# Minibinder substitutions against a Nisaea Rrf2 family transcriptional regulator

Target, an Rrf2 family transcriptional regulator from Nisaea: MKFSTKGRYAVMAVCDLARHDDGRPVSLAEIASRQKISVSYLEQMFAQLRKARFVRSVRGPGGGYLLAIEPDQIKVSEVMTAIEHPVRGNSDDDGMFASRGCSDDPTKALWEEVGRQVLGYLDQVTVDDIVSGRIPH

Starting design, a 71-residue minibinder: SESEEEREYRRMRRRYYEEYLELRRALENGDAENFYGMPPDDLREMYEDVQEFMREQGWYPDDEDFFELLN

The site on the target combines helical residues T5, K6, R8 and Y9, a loop from K36 to S38, and a helical stretch from V39 to Q44. Binder helix 1 faces target S38, S40 and E43, the binder loop covers target Y9, I37 and S38, and binder helix 2 runs past target T5, R8, Y9, Y41 and Q44.

All structures and binding outcomes here are computed predictions, not measurements. Each round alters the current lead, the best design so far, and substitutions always refer to the binder.

## Helix 2 beside target Y9 and Y41

Q: What does D42E, in helix 2, do to the starting design?

A: It ranks lower and is dropped. Binder D42 hydrogen-bonds to target T5 and Y9, packs against both, and forms a salt bridge with target R8. The variant cannot be placed reliably. Glutamate keeps the charge, so its extra length may be what spoils the fit.

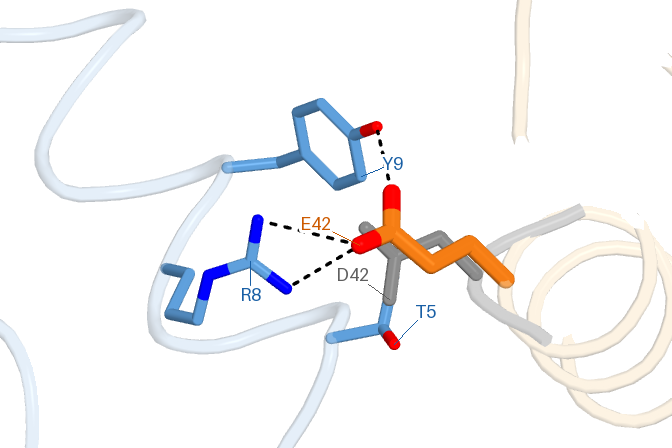
D42E with target T5, R8 and Y9, showing the old side chain in gray, the new one in orange and target residues in blue. The close-ups each come from a single predicted structure, whose polar contacts are dashed; the discussion ignores those that don't recur across predictions.

Q: How does M46I fare, a turn further along?

A: The result is a predicted loss. Binder M46 rests against target Y41, whereas the variant's position is uncertain. Shorter, branched isoleucine may be unable to follow the ring as flexible methionine can.

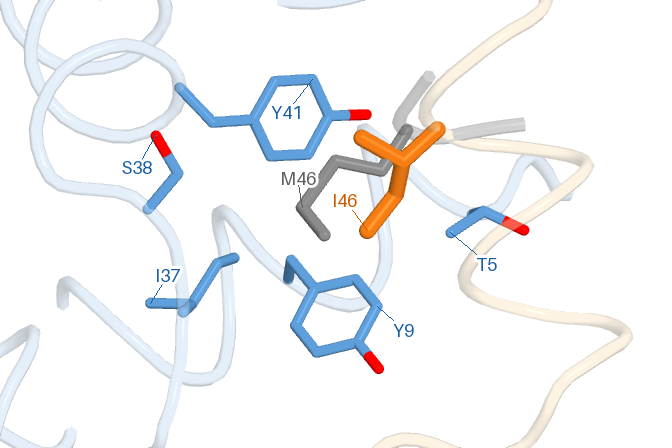
M46I with target T5, Y9, I37, S38 and Y41.

## Helix 1 and target S38 to E43

Q: What follows from M12R, in helix 1?

A: The modelled interface improves, and this variant becomes the current lead. Binder M12 has no consistent partner, but the long, positive arginine forms a salt bridge with target E43. Binder R15 also gains packing with target V39 and a hydrogen bond to target S40, while binder E19 settles against target S38.

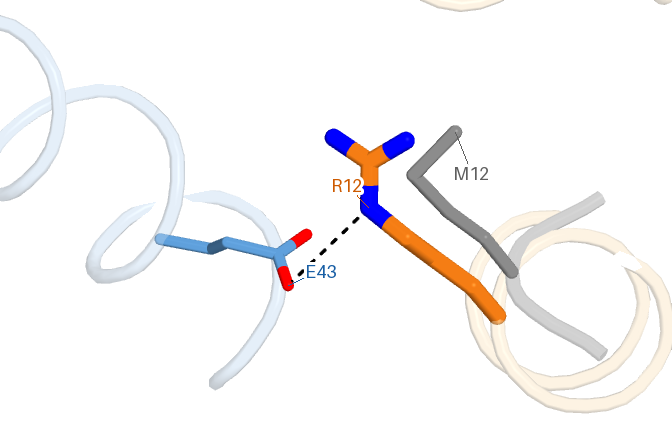
M12R with target E43.

Q: What about R12Q at the same position?

A: Predicted affinity is lower, so arginine stays. Neutral glutamine only grazes target E43 and cannot form the salt bridge. The contacts just gained by binder R15 and E19 also disappear.

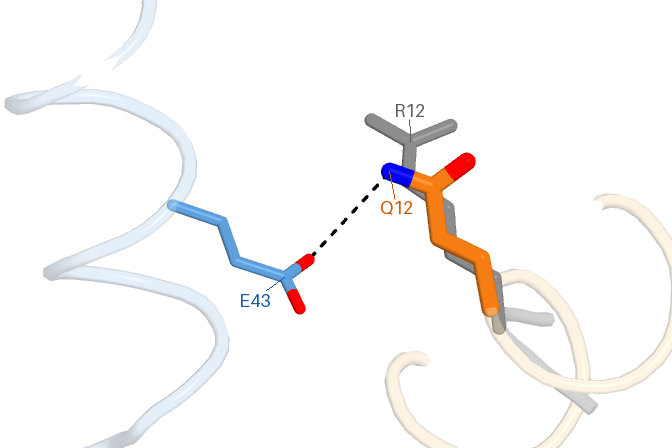
R12Q with target E43.

Q: How does the helix 1 pair R12K/R15F compare?

A: It ranks far lower. In the current lead both arginines pair with target E43, and binder R15 also contacts target V39 and S40. The variant has no trustworthy placement. Lysine keeps its charge while phenylalanine offers neither charge nor hydrogen bonding, but their separate effects are unknown.

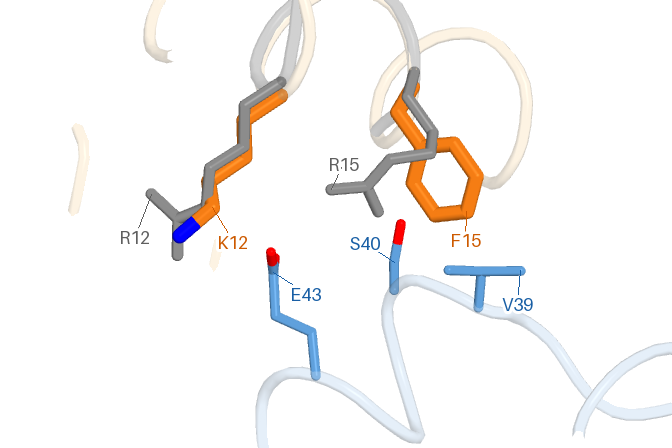
R12K/R15F laid onto the earlier design's pose, with target V39, S40 and E43.

Q: What comes of Y16F/P39I, in helix 1 and the loop?

A: A large predicted loss follows. Binder Y16 packs against target S40 and E43, hydrogen-bonding to E43 and the S40 backbone, while binder P39 only brushes target Y9. No reliable complex emerges for the variant. Losing the tyrosine hydroxyl, the proline's rigidity or both could be responsible.

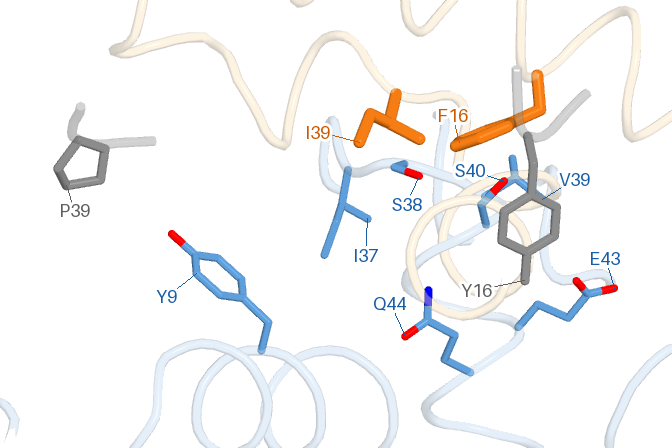
Y16F/P39I laid onto the earlier design's pose, with target residues including Y9, S40 and E43.

Q: What does E19D/D49N do, with a substitution in each helix?

A: The ranking is essentially unchanged, and the current lead stays. The shorter binder D19 preserves hydrogen bonds to target S38 and S40 and to the V39 and S40 backbone. Binder N49 still lies against target Y41, but hydrogen-bonds to target Q44 instead of Y41. Elsewhere, binder R15 loses its hydrogen bond to target S40, binder Y36 its packing with target S38, and binder E45 its bond to the target T5 backbone.

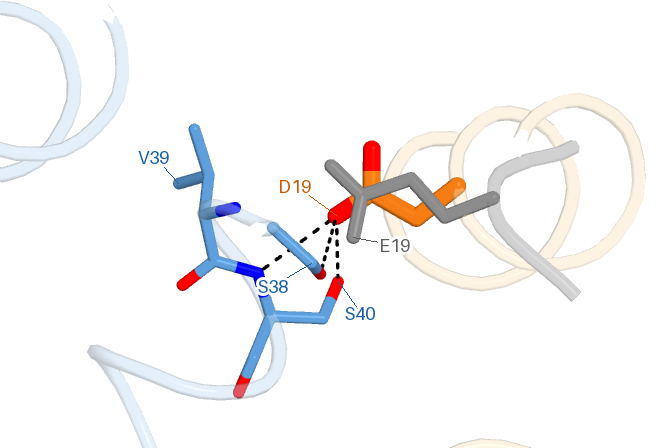
E19D with target S38, V39 and S40.

Q: Where does R12I, in helix 1, rank?

A: It ranks lower. Isoleucine scarcely reaches target E43, and the salt bridge is gone. Methionine, glutamine and isoleucine all trail arginine, suggesting that a long, positive side chain suits this position.

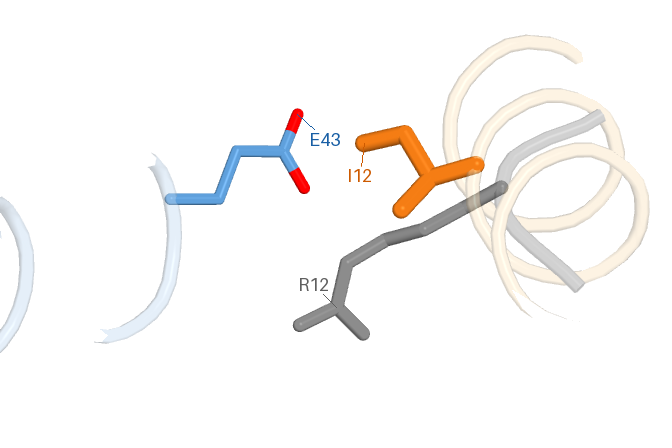
R12I with target E43.

## The loop over target Y9

Q: What is the effect of M38D, in the binder loop?

A: The modelled interface deteriorates sharply. Binder M38 lies against target Y9, and with aspartate the docking becomes uncertain. A short, charged group is probably a poor partner for that aromatic surface.

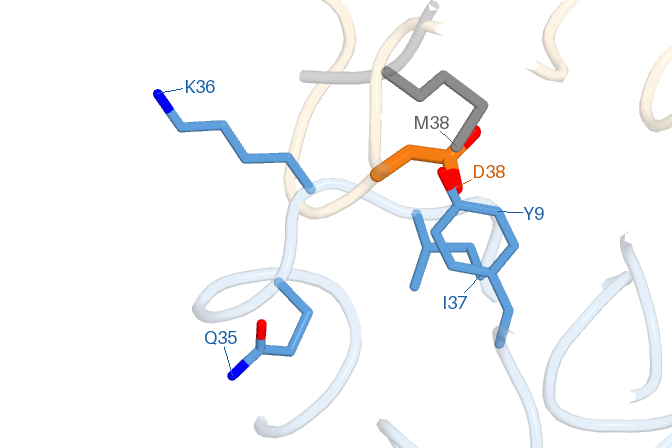
M38D laid onto the earlier design's pose, with target Y9, Q35, K36 and I37.

Q: And what does M38I do there?

A: It is computed to be strongly unfavorable. Again there is no dependable arrangement to compare with methionine's packing against target Y9. Isoleucine is also nonpolar, so this position seems to need reach and flexibility as well.

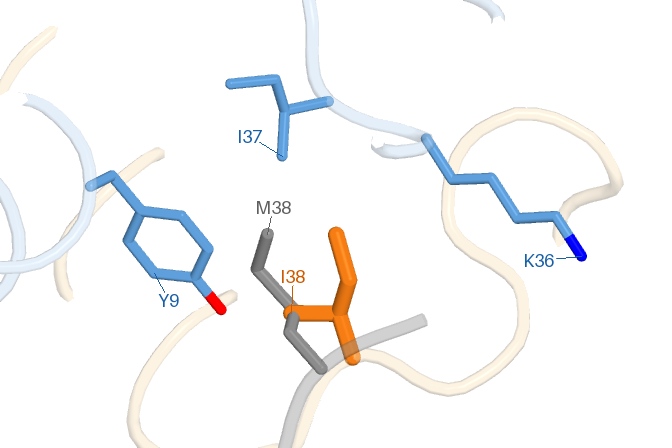
M38I with target Y9, K36 and I37.

## Both helices around target S40 to Q44

Q: How does Y16W, in helix 1, fare?

A: Predicted affinity is much lower. Binder Y16 packs and hydrogen-bonds at target S40 and E43, while the tryptophan variant finds no convincing position. The larger ring system may crowd the target helix.

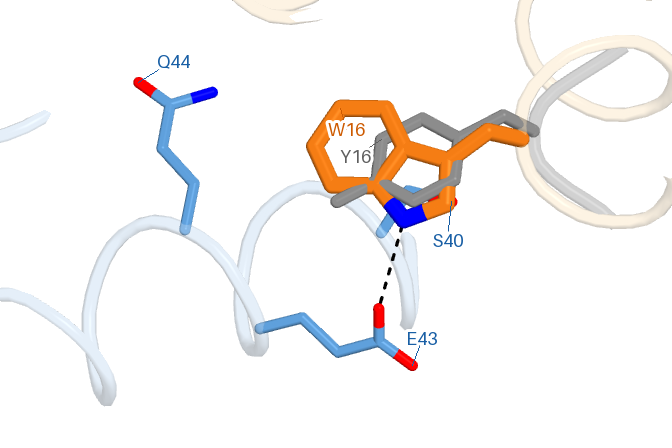
Y16W with target S40, E43 and Q44.

Q: What happens with M46K, in helix 2?

A: The predicted loss is large. Methionine's contact with target Y41 gives way to an uncertain complex. Lysine is long and flexible too, but probably puts a charge where nonpolar packing is preferred.

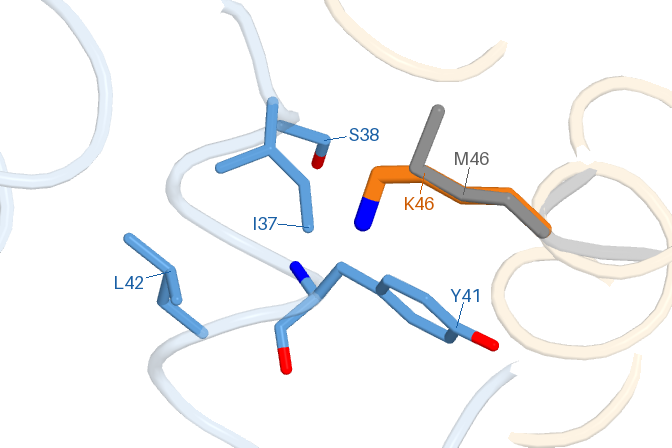
M46K laid onto the earlier design's pose, with target I37, S38, Y41 and L42.

Q: What does F53Y do, further along helix 2?

A: It brings a large predicted gain and joins M12R in the current lead. Both rings pack against target Q44, and binder D49 loses its hydrogen bond to target Y41. The added hydroxyl may suit these polar surroundings, but the contacts do not explain the gain.

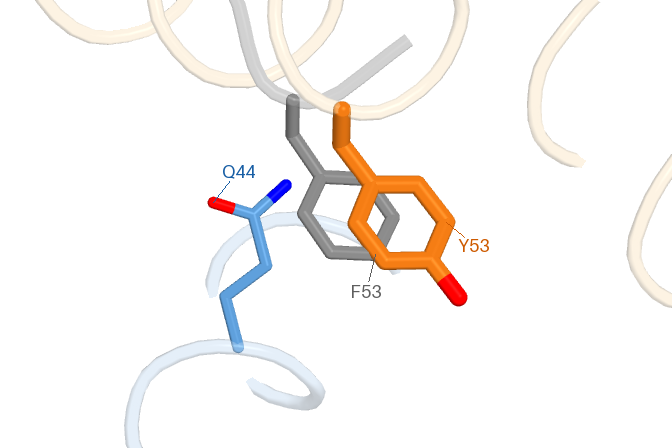
F53Y with target Q44.

Q: How does Y16A/D49L, spanning both helices, compare?

A: It ranks far lower. Binder A16 hardly meets target S40 and loses tyrosine's hydrogen bonds. Binder L49 packs against target K6 and Y41, but lacks aspartate's salt bridge to K6. Binder R12 and R15 lose their salt bridges to target E43, and R15 its hydrogen bond to target S40. New packing of binder E19 with target V39, and binder Y53 with target S40, apparently cannot compensate.

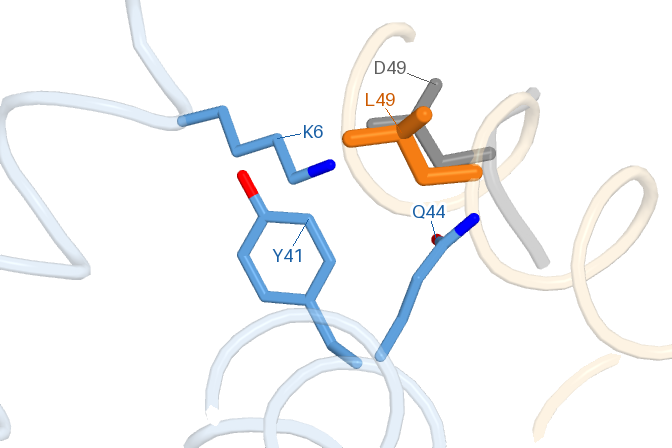
D49L with target K6, Y41 and Q44.

Q: How does Y16A/D49G, at the same positions, compare?

A: It ranks higher, and both substitutions enter the current lead. Binder A16 only skims target S40, binder G49 only skims target Y41 and Q44, and the salt bridge to target K6 and the same arginine contacts are lost. However, binder E19, M46 and V50 gain packing with target V39, I37 and S40, respectively.

Only position 49 differs from the previous variant, so glycine is favored over leucine alongside A16, perhaps because it lets helix 2 approach more closely. The effect of Y16A alone is unknown.

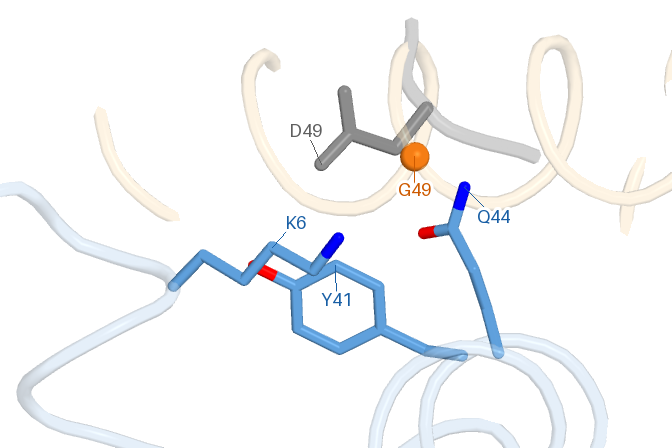
D49G with target K6, Y41 and Q44.

Q: What results from E52P, in helix 2?

A: The modelled interface deteriorates greatly, so glutamate stays. Binder E52 hydrogen-bonds to target Q44, whereas proline makes no lasting contact. Binder E56 also loses its bond to target Q44, and binder M38 its packing with target I37. Binder R12 and Y53 gain polar contacts with target E43, as does the binder G49 backbone with target Q44. Proline lacks a backbone amide hydrogen and may distort the helix enough to outweigh these.

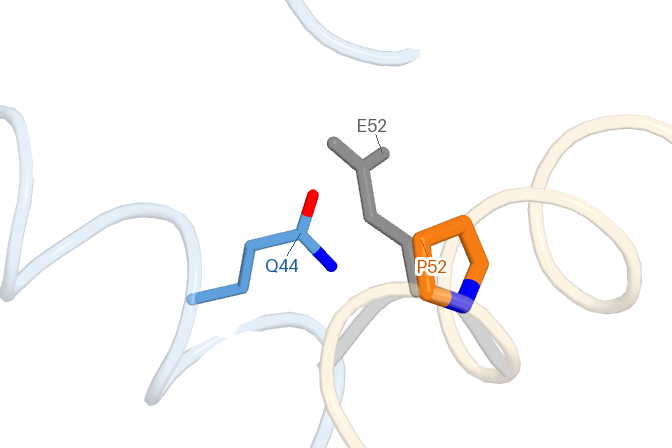
E52P with target Q44.

## The whole interface

The best design overall carries M12R/Y16A/D49G/F53Y and ranks far higher than the start, with a confidently predicted interface.

Its sequence: SESEEEREYRRRRRRAYEEYLELRRALENGDAENFYGMPPDDLREMYEGVQEYMREQGWYPDDEDFFELLN

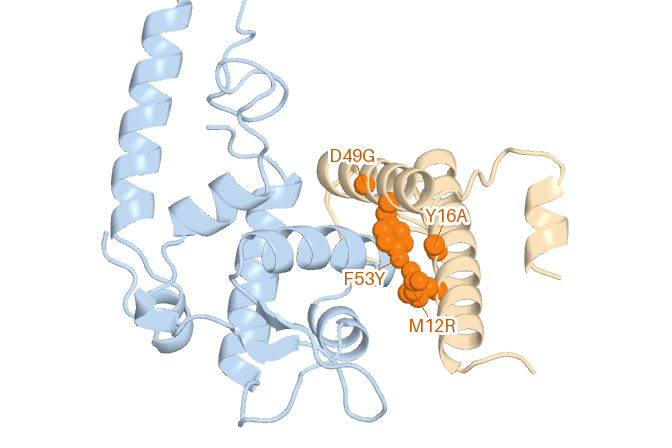
The final complex, with the target in pale blue, the binder in pale orange and the side chains that differ from the start as orange spheres.

The predictions favor a short acid at binder position 42 for target T5, R8 and Y9, and flexible, nonpolar methionines at binder positions 38 and 46 for target Y9, I37 and Y41. They prefer tyrosine to phenylalanine at binder position 53, against target S40, E43 and Q44. Arginine is preferred at binder position 12 while Y16 is present, although its salt bridge is absent from the best design. An acid at binder position 19 hydrogen-bonds along target S38 to S40. Binder Y36, E45, V50 and E56 also make contacts, but alternatives there are untested.

Binder positions 16 and 49 are best judged together: the predictions favor alanine paired with glycine, and disfavor alanine paired with leucine. They also argue against tryptophan at 16, a longer acid at 42, proline at 52, and the branched or charged replacements tried for M38 and M46.